# Reading an Antibody Interface on a Sulfur Carrier Protein

The target is the molybdopterin synthase sulfur carrier subunit from a Planctomycetota bacterium, shown here as a sequence that may be one domain of the protein. Proteins of this family carry sulfur for the synthesis of the molybdenum cofactor.

Target sequence: MNCNRLSYNLSSGIRFTSRYQSAELPMAITIEVPSVLQAQCDGVDEIQLNASTVGDALHQLKSQSPDLYAAVCNEHGHLLTHINLFVNSSMLPKAAVNQHPLTDGDVITLFQIIAGG

The binder is an antibody Fv, made of a heavy-chain variable domain (HC) and a light-chain variable domain (LC). Residues are numbered sequentially along each chain as shown, not by an antibody numbering scheme.

Starting binder sequence: VH: EVQLVESGGGLVQPGGSLRLSCAASGFTVSDYLMHWVRQAPGKGLEWVASIYPSDGSIYYADSVKGRFTISADTSKNTAYLQMNSLRAEDTAVYYCARIDLLSGRDGALDYWGQGTLVTVSS VL: DIQMTQSPSSLSASVGDRVTITCRASQSIGNSLAWYQQKPGKAPKLLIYSASSLQSGVPSRFSGSRSGTDFTLTISSLQPEDFATYYCQQLRVVDGITVTFGQGTKVEIK

Co-folded model of the target and the binder:
């Protein structure tokens, strides 16, 4: 999937054409799938993607692994309340997830909160 | 100023028990991932256990599972390590340290206590 | 489980030398790599976080870099206070939290 083809088609009433095109290049990144969510992606423990932001990575996940996507995001593309998202070892505040930029080799981890003691 | 102060170390016989305390000041322990890290004499650093008091998540190294219990008392801003069934190989300086998971620093332990010595010897 | 292989285990150097220490992760960890300095009888001190970011208050002669799963700590001009043991560390979150340290590198005066 080429991320340059996804530009700005999401806004109602905005022309799809841009007076300039962003020079954003997709970054090669890995999504690590925890054991409790692997059933939603045929037992796969890793997904390789090319994405420039976490939101872009999650959007691509919607088409590649729709059952995994439904287990972690709502219909508006926001994380479910019991899902935490890490880039490398940094937990992202949920409001910051979709715009968070990615660097080549970044690892996204979807970590389900497990109440324990 | 951020401080972590460990206490409770000492000399104990094999099979014995000790409870370590990590008193925190300058921050709220419930906002951080709290860790115990140990160092045997002349050896490297070994992670022991972690607790995230915000949601109660607890994690252990395989070497201590079933024998050690990490806990926190947020009203006292203190983390604890209950060590049972102690063995000679548990002899180490035990450090308390923290990680701010929200800082964007990717699991770095930004503050450490001074350590407390545990000696397991007959 | 991730193995962190640190090398060398020790080295001898003189004041003013450029020193490099490497740490290799057994699988991808992104930038989840920190470097610590420890002097005898003291707690470790954070030098570098996120592979290459300098912790506040750490001299600029310290730097970190990443190439894939290979990480390097560099001291550009060794000072007398830099004789210490250095550790790399990662934290991984997948099916819980695990923390792994490298074996350490002792930097001694030549």
């Amino acid at each position: 999937m080429n991320c340059n083809r996804l530009s700005y088609n999401l806004s109602s009433g905005i022309r799809f054409t841009s007076r300039y095109q962003s020079a954003e290049l997709p970054m090669a990144i890995t999504i690590e799938v925890p054991s409790v969510l692997q059933a939603q992606c045929d037992g796969v423990d890793e997904i390789q993607l090319n994405a420039s932001t976490v939101g872009d990575a999650l959007h691509q996940l919607k088409s590649q692994s729709p059952d995994l996507y439904a287990a972690v995001c709502n219909e508006h593309g926001h994380l479910l309340t019991h899902i935490n998202l890490f880039v490398n070892s940094s937990m992202l505040p949920k409001a910051a997830v979709n715009q968070h930029p990615l660097t080549d080799g970044d690892v996204i981890t979807l970590f389900q909160i497990i109440a324990g003691g | 100023e951020v401080q972590l102060v460990e206490s409770g170390g000492g000399l104990v016989q094999p099979g014995g028990s000790l409870r370590l305390s990590c008193a925190a000041s300058g921050f709220t322990v419930s906002d951080y991932l709290m860790h115990w890290v140990r160092q045997a004499p002349g050896k490297g650093l070994e992670w022991v256990a972690s607790i995230y008091p915000s949601d109660g998540s607890i994690y252990y190294a395989d070497s201590v599972k079933g024998r050690f219990t990490i806990s926190a008392d947020t009203s006292k801003n203190t983390a604890y390590l209950q060590m049972n069934s102690l063995r000679a190989e548990d002899t180490a300086v035990y450090y308390c340290a923290r990680i701010d998971l929200l800082s964007g620093r990717d699991g770095a332990l930004d503050y450490w206590g001074q350590g407390t010595l545990v000696t397991v010897s007959s | 489980d991730i193995q962190m292989t640190q090398s060398p285990s020790s080295l001898s150097a003189s004041v003013g030398d450029r020193v490099t220490i490497t740490c290799r992760a057994s699988q991808s960890i992104g930038n989840s790599l920190a470097w610590y300095q420890q002097k005898p009888g003291k707690a470790p001190k954070l030098l570098i976080y996120s592979a290459s970011s300098l912790q506040s208050g750490v001299p600029s002669r310290f730097s970190g870099s990443r190439s894939g799963t290979d990480f390097t700590l560099t001291i550009s001009s060794l000072q007398p206070e830099d004789f210490a043991t250095y550790y790399c560390q990662q934290l991984r979150v997948v099916d819980g939290i695990t923390v792994t340290f490298g074996q350490g590198t002792k930097v001694e005066i030549k």

Every structure and every effect on binding described here is computed: a model's reasonable guess, not a laboratory result.

The modelled site combines strand residues of the target, such as E32, F86, T109 and F111, with loop residues, chiefly the run from N88 to P93. It therefore offers greasy patches, exposed backbone and one acidic side chain, E32, close together.

In the starting design, HC L101 and HC L102 in CDR-H3 pack on target M91, with L101 also reaching F86 and L102 reaching P93. HC D106, in the same loop, hydrogen-bonds with S89 and S90. From the light chain, CDR-L3 lies along S89, E32, P34, S35 and T109, while LC S32 in CDR-L1 hydrogen-bonds with S89. Each step below changes one or two residues of the current best design, called the parent.

## Step 1: LC G30W + LC V93Y

LC G30 sits in CDR-L1 and only grazes target N88, G105 and V107. LC V93, in CDR-L3, is more engaged: its side chain packs on F86 and F111, and its backbone hydrogen-bonds with T109. The first mutation puts a large indole where there was no side chain, and the second replaces a small aliphatic group with a phenol.

Predicted affinity decreases sharply, so the starting design remains the parent. The model gives no reliable placement for the variant, and its new contacts cannot be read. Added bulk at two sites is a plausible cause, but the pair cannot be separated here.

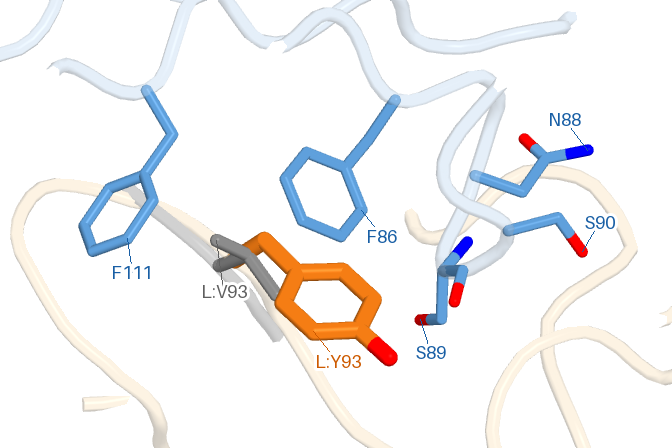
LC V93Y laid onto the earlier design's pose, with the old side chain in gray, the new one in orange and target residues F86, N88, S89, S90 and F111 in blue. Throughout, dashed lines are the polar contacts of just the one model drawn; a bond that most other predictions lack is treated as absent in the text.

## Step 2: LC L91Q

LC L91 is a CDR-L3 residue whose backbone hydrogen-bonds with target S89 while the residue also packs on S89. The mutation keeps a side chain of similar length but exchanges a greasy end for a polar amide.

The mutation is predicted to be strongly deleterious, and the parent is unchanged. Again the variant has no trustworthy modelled pose. The likely problem is polarity, since glutamine brings an amide to a place where leucine makes a nonpolar contact.

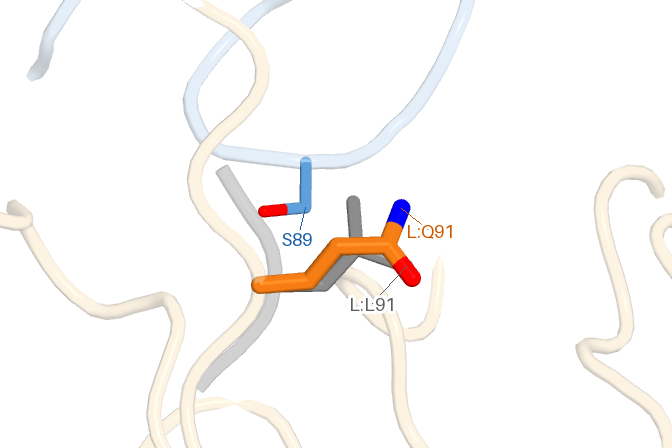
LC L91Q laid onto the earlier design's pose, with target residue S89.

## Step 3: HC D106M

HC D106 in CDR-H3 is the heavy chain's main polar anchor. Its side chain hydrogen-bonds to the backbone of target S89 and S90, its own backbone bonds to S90, and a further hydrogen bond joins it to S90. Methionine is longer, flexible and unable to replace the polar side-chain bonds.

The modelled interface deteriorates severely, and the parent stays in place. No dependable contacts can be assigned to M106. Loss of side-chain hydrogen bonding probably accounts for much of the damage.

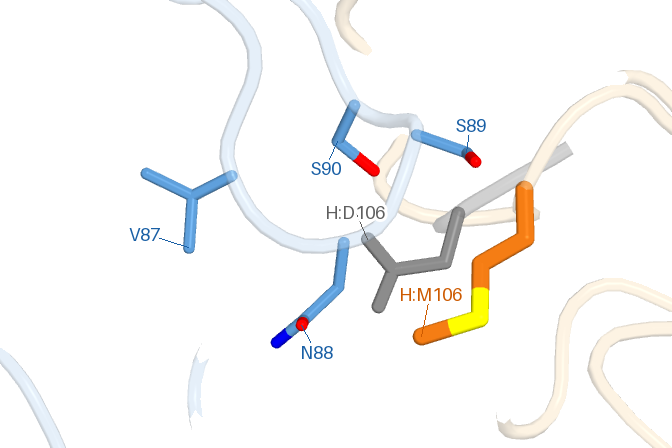
HC D106M, with target residues V87, N88, S89 and S90.

## Step 4: HC D106E

The same HC D106, with the same bonds to target S89 and S90, now becomes glutamate. This mutation preserves the negative charge and the carboxylate, and adds one carbon of length.

It is expected to hurt binding badly, and the parent does not change. The model offers no confident position for E106. Because charge and chemical group are conserved, the extra length is the simplest suspect.

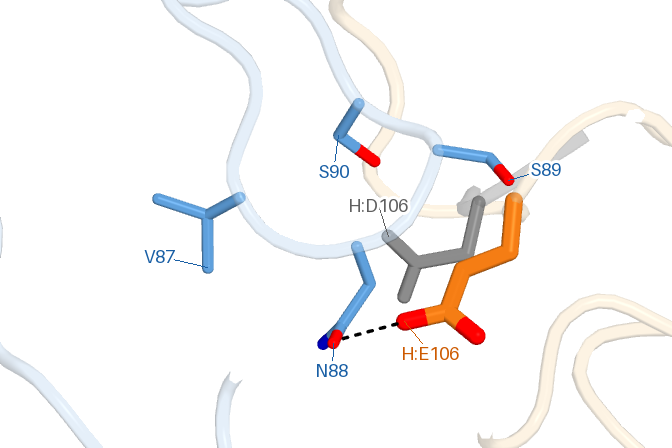
HC D106E, with target residues V87, N88, S89 and S90.

## Step 5: HC D106N

A third mutation at HC D106 starts from the same contacts with S89 and S90. Asparagine is almost the same size as aspartate, but is neutral and carries an amide.

Predicted affinity increases, and D106N is carried into the new parent. The side chain of N106 still hydrogen-bonds to the backbone of S89 and S90, and the bond with S90 persists. The residue's backbone now bonds to S89 as well as S90. HC G107 gains a backbone bond to S89, while LC L91 loses its own. A likely reason is that asparagine keeps the compact polar shape without the negative charge.

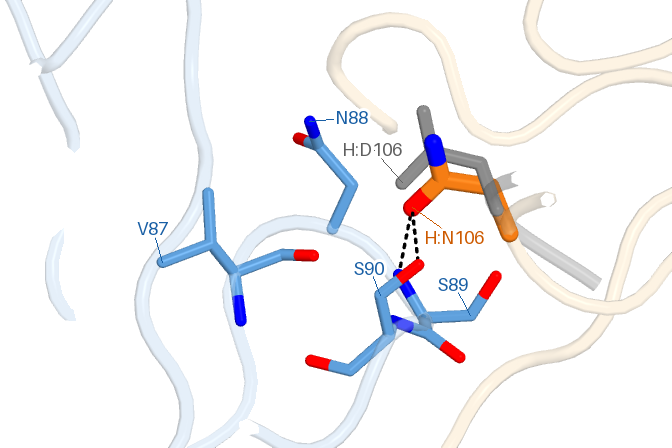
HC D106N, with target residues V87, N88, S89 and S90.

## Step 6: HC L102F + HC N106L

Both residues belong to CDR-H3. In the parent, HC L102 packs on target M91, and HC N106 holds the hydrogen bonds to S89 and S90 just described. The pair swaps an aliphatic side chain for an aromatic one at 102 and a polar side chain for a greasy one at 106.

The combination is predicted to be highly deleterious, and the parent is retained. Neither new residue has a reliable modelled placement. Leucine at 106 cannot make the side-chain hydrogen bonds, which may explain the result, but the effect of phenylalanine at 102 remains hidden.

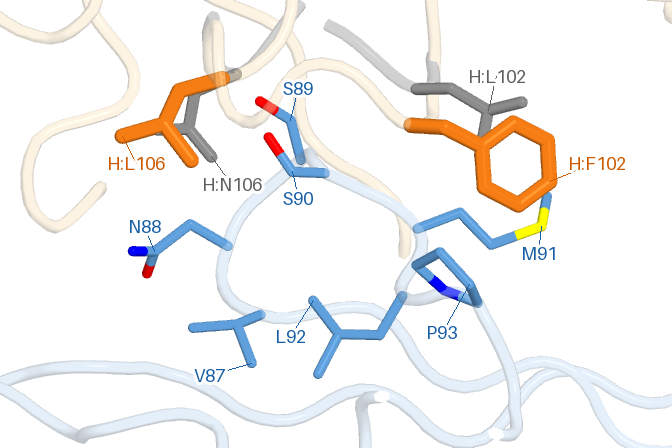
HC N106L and HC L102F, with target residues V87, N88, S89, S90, M91, L92 and P93.

## Step 7: HC L102Y + LC R92H

HC L102 still packs on target M91. Across the interface, LC R92 in CDR-L3 forms a salt bridge with E32. The mutations introduce a phenol at the first position and a smaller imidazole at the second.

The pair is expected to enhance affinity, and both mutations enter the new parent. Y102 packs on M91, L92 and P93, a wider contact than leucine had. H92 gives up the salt bridge but hydrogen-bonds with E32 and packs on it. The broader aromatic contact could be the source of the gain, though the two changes are never tested apart.

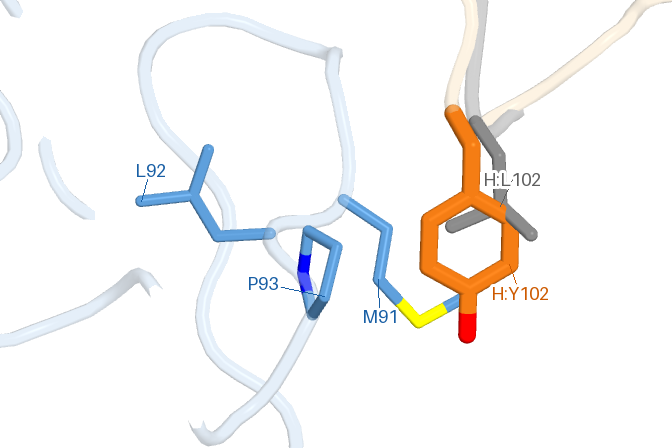
HC L102Y, with target residues M91, L92 and P93.

## Step 8: LC N31S

LC N31 in CDR-L1 hydrogen-bonds with target N88. Serine is shorter but still polar.

The mutation is predicted to be neutral, so the parent is kept. S31 retains the hydrogen bond with N88. Nearby, HC N106 begins to pack on N88 and the LC L91 backbone regains its bond to S89, while HC N106 and HC G107 lose their bonds to S89. Serine probably suffices because it preserves the one polar contact that matters at this position.

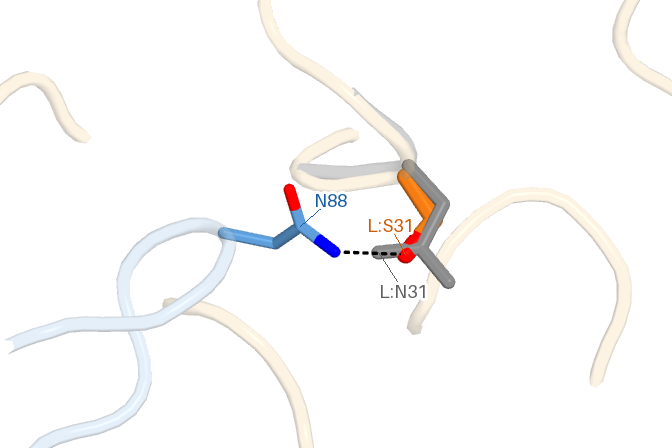
LC N31S, with target residue N88.

## Step 9: LC V94G

LC V94 in CDR-L3 packs on target E32, P34 and T109. Glycine removes that side chain entirely.

The modelled interface neither improves nor deteriorates appreciably, and the parent is unchanged. G94 makes only slight contact with P34, T109 and F111. The LC L91 backbone bond to S89 returns, but the backbone bonds from HC N106 and HC G107 to S89 disappear, as does the packing of LC S32 on N88. The valine side chain seems to contribute little net benefit here.

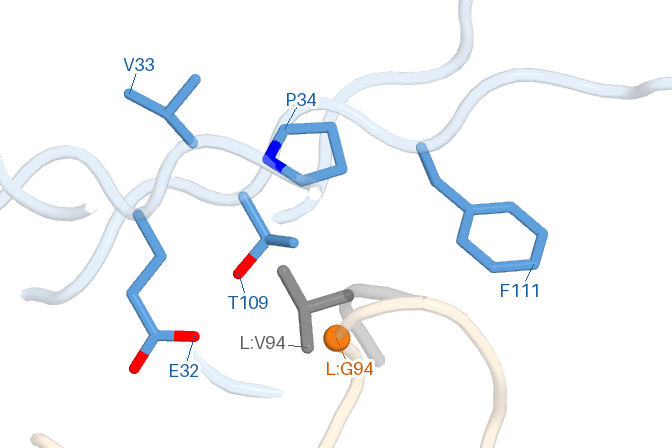
LC V94G, with target residues E32, V33, P34, T109 and F111.

## Step 10: HC D55L + LC N31S

HC D55 in CDR-H2 only brushes target I113 and G116. LC N31 again hydrogen-bonds with N88. One mutation replaces a charged side chain with a greasy one; the other is the serine substitution of Step 8.

Predicted affinity increases, and both mutations join the new parent. L55 now packs on I113, and S31 keeps its bond with N88. HC L101 packs on F86 as well. The shifts around S89 and N88 match those seen with N31S alone. Since N31S alone is neutral against this same parent, the gain probably comes largely from D55L, whose nonpolar side chain suits I113 better than a carboxylate does.

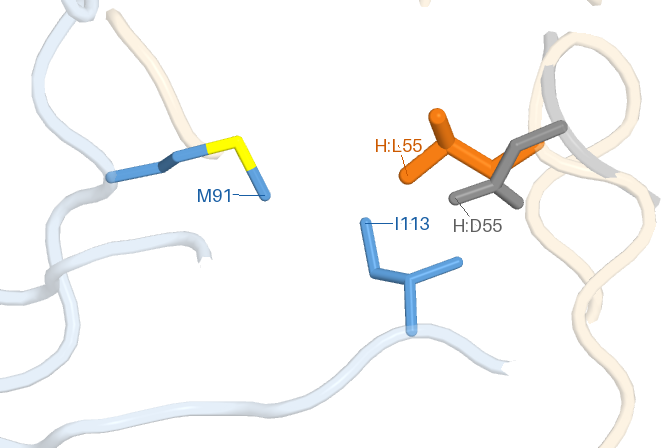
HC D55L, with target residues M91 and I113.

## Step 11: LC G30S

LC G30 in CDR-L1 has just marginal contact with target N88, G105 and V107. Serine adds a small polar side chain.

The mutation is expected to reduce affinity, a plain loss but not among the most severe, and the parent stands. S30 does pack on N88 and V107, and LC S32 gains a side-chain bond to the backbone of S89. However, LC S31 loses its hydrogen bond with N88, LC Q27 loses one with E32, and LC S32 no longer packs on N88. Even a small side chain here appears to disturb its neighbors.

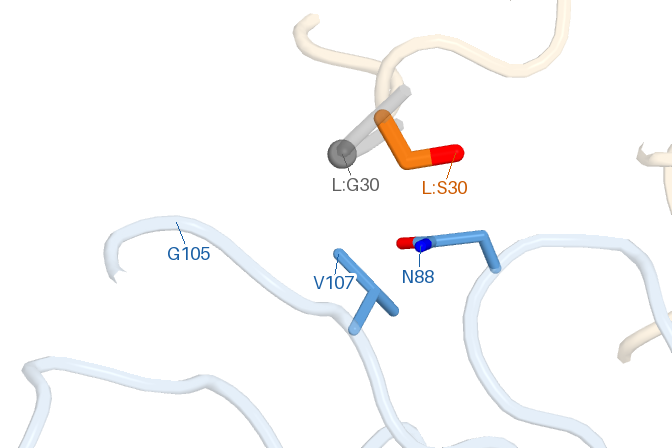
LC G30S, with target residues N88, G105 and V107.

## Step 12: LC L91N

LC L91 has its backbone bonded to target S89 and packs on the same residue. Asparagine is shorter than leucine, and polar.

Predicted affinity falls steeply, leaving the parent as it was. Yet N91 keeps both the backbone bond and the packing on S89; the only listed loss is LC H92's packing on E32. These contacts do not explain so large a drop. The exchange of a greasy side chain for a polar one remains a reasonable suspicion.

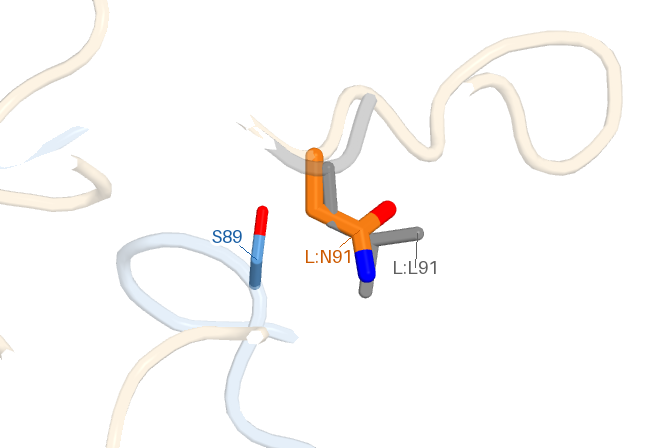
LC L91N, with target residue S89.

## Step 13: HC Y59N + LC V94W

HC Y59 in CDR-H2 lightly touches target F111, while LC V94 packs on E32, P34 and T109. The mutations shrink an aromatic residue to a polar one on the heavy chain and place a bulky aromatic on the light chain.

Together they are predicted to be severely deleterious, and the parent is preserved. N59 has no steady contact with the target. W94 packs on E32 and D45 but leaves P34 and T109. HC L55 and LC V93 pick up packing on M91 and F111, evidently without compensating. Lost aromatic contact at 59 and excess bulk at 94 are both possible causes, and this pair cannot tell them apart.

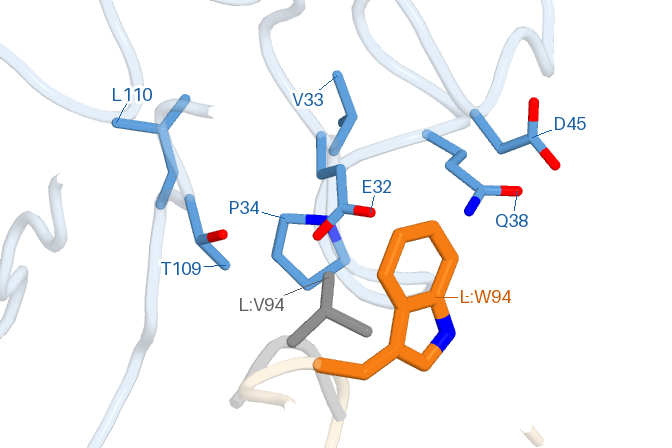
LC V94W, with target residues E32, V33, P34, Q38, D45, T109 and L110.

## Step 14: LC S28M

LC S28, at the edge of CDR-L1, makes slight contact with target V107. Methionine is longer and nonpolar.

No meaningful change in affinity is predicted, and the parent remains. M28 packs on G105. One additional contact with a glycine, which has no side chain, may simply be worth little.

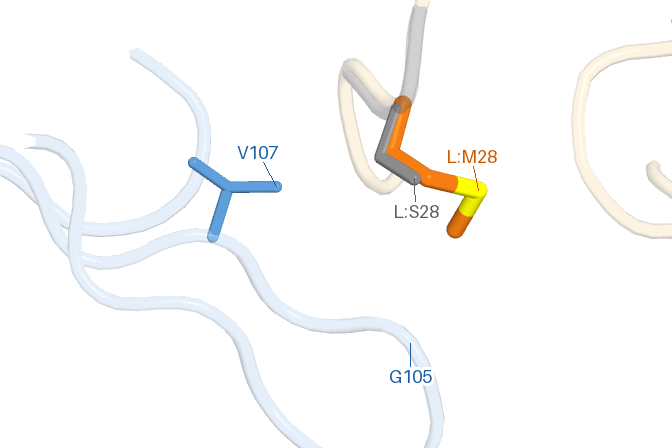
LC S28M, with target residues G105 and V107.

## Step 15: LC S31D + LC L91Y

LC S31 hydrogen-bonds with target N88, and LC L91 meets S89 through its backbone bond and packing. The mutations add a negative charge at 31 and a large phenol at 91.

The modelled interface deteriorates drastically, so the parent carries on. With no reliable pose, there are no new contacts to interpret. The new charge, the added bulk, or both may be at fault.

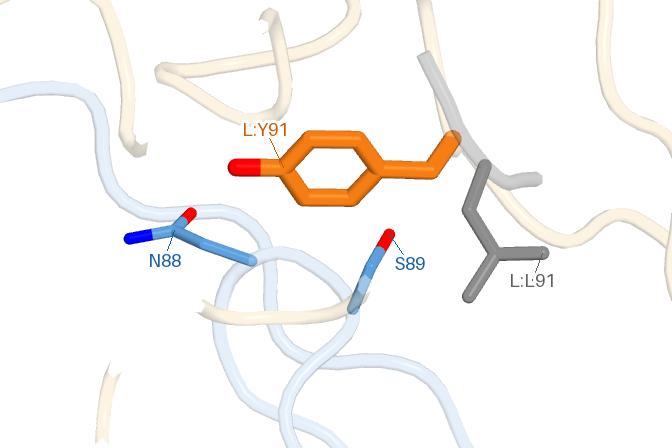
LC L91Y laid onto the earlier design's pose, with target residues N88 and S89.

## Step 16: LC S28N + LC G96N

LC S28 barely reaches target V107, and LC G96 in CDR-L3 has similarly faint contact with F111. Both become asparagine, adding polar reach at two peripheral points.

The pair is predicted to be neutral, and the parent is not replaced. N28 hydrogen-bonds with T30 and packs on V107, while N96 still only skims F111. The side chain of LC R66 moves its hydrogen bond from the backbone of D104 to that of G105. LC V93 gains a backbone bond to T109, and LC I97 packs on F111. The contacts do not show why these additions bring no net gain.

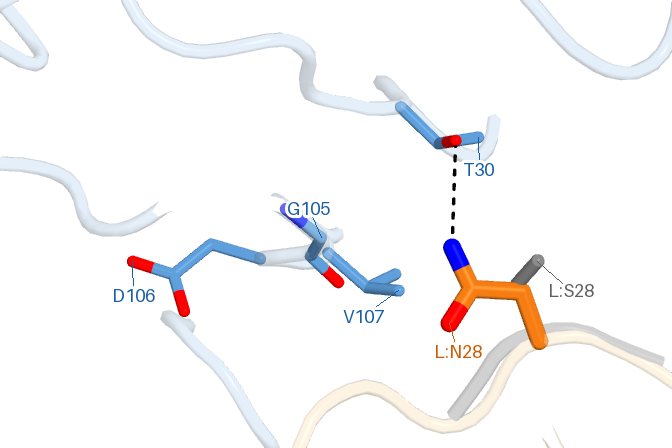
LC S28N, with target residues T30, G105, D106 and V107.

## Step 17: LC V93F

LC V93 packs on target F86 and T109 in the parent. Phenylalanine stays nonpolar but is much larger.

The mutation is expected to hurt affinity greatly, and the parent is kept. F93 packs on F86, S89 and F111, and HC Y59 gains packing on F111, whereas LC V94 loses T109. More contacts thus accompany a worse prediction. The ring may be too large for a place that accommodates valine.

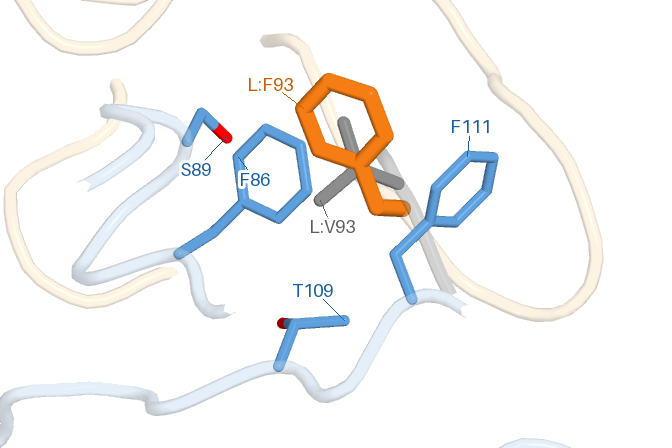
LC V93F, with target residues F86, S89, T109 and F111.

## The Best Design

The overall best is the design from Step 10, carrying HC D55L + HC L102Y + HC D106N + LC N31S + LC R92H. Its predicted affinity is far better than that of the starting design, and its interface is modelled with confidence.

Final binder sequence: VH: EVQLVESGGGLVQPGGSLRLSCAASGFTVSDYLMHWVRQAPGKGLEWVASIYPSLGSIYYADSVKGRFTISADTSKNTAYLQMNSLRAEDTAVYYCARIDLYSGRNGALDYWGQGTLVTVSS VL: DIQMTQSPSSLSASVGDRVTITCRASQSIGSSLAWYQQKPGKAPKLLIYSASSLQSGVPSRFSGSRSGTDFTLTISSLQPEDFATYYCQQLHVVDGITVTFGQGTKVEIK

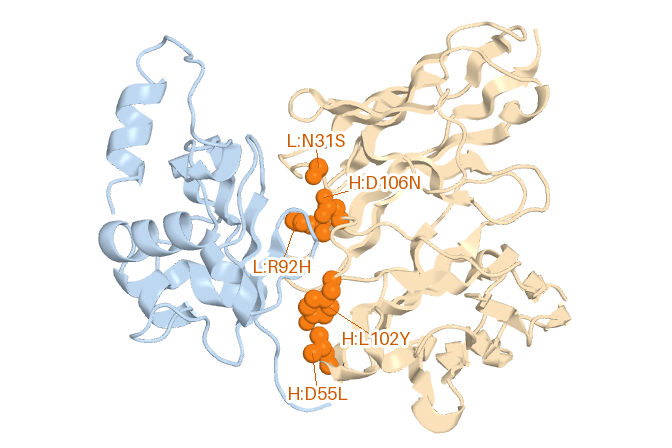
The whole final complex, with the target in pale blue, the binder in pale orange and the side chains that differ from the start as orange spheres.

## What This Target Wants from a Binder

The predictions favor a compact, neutral, polar residue at HC 106, facing target S89 and S90. Asparagine is the best tried there. Aspartate is workable but weaker, while methionine and glutamate each fare very badly; leucine also fails, though alongside L102F. Beside it, HC 102 appears to suit tyrosine against M91 and P93, with the caution that its gain is shared with LC R92H, which meets E32. At HC 55, near I113, a greasy leucine is favored over a charged aspartate.

On the light chain, the predictions favor leucine at 91. Glutamine and asparagine are each strongly unfavorable, and tyrosine fails in company with S31D. Valine is preferred at 93, where phenylalanine alone is very damaging and tyrosine fails together with G30W. Glycine is best kept at 30: serine alone is harmful, and tryptophan appears only in that same failed pair.

Other positions look more forgiving. LC 31 accepts asparagine or serine, both of which bond with N88, while aspartate is seen only in a failed pair. LC 94 tolerates glycine, but tryptophan is doubtful because it was paired with HC Y59N. LC 28 takes methionine without penalty, and asparagine too when joined with G96N. HC L101, LC S32 and LC D95 also contact the target in the final model, but they are never varied, so their importance is inferred from contacts alone.

The broad lesson is to match small spaces with small side chains, meet the S89–S90 backbone with neutral polarity, and place greasy groups against M91 and I113. A longer list of contacts does not by itself signal a better predicted binder.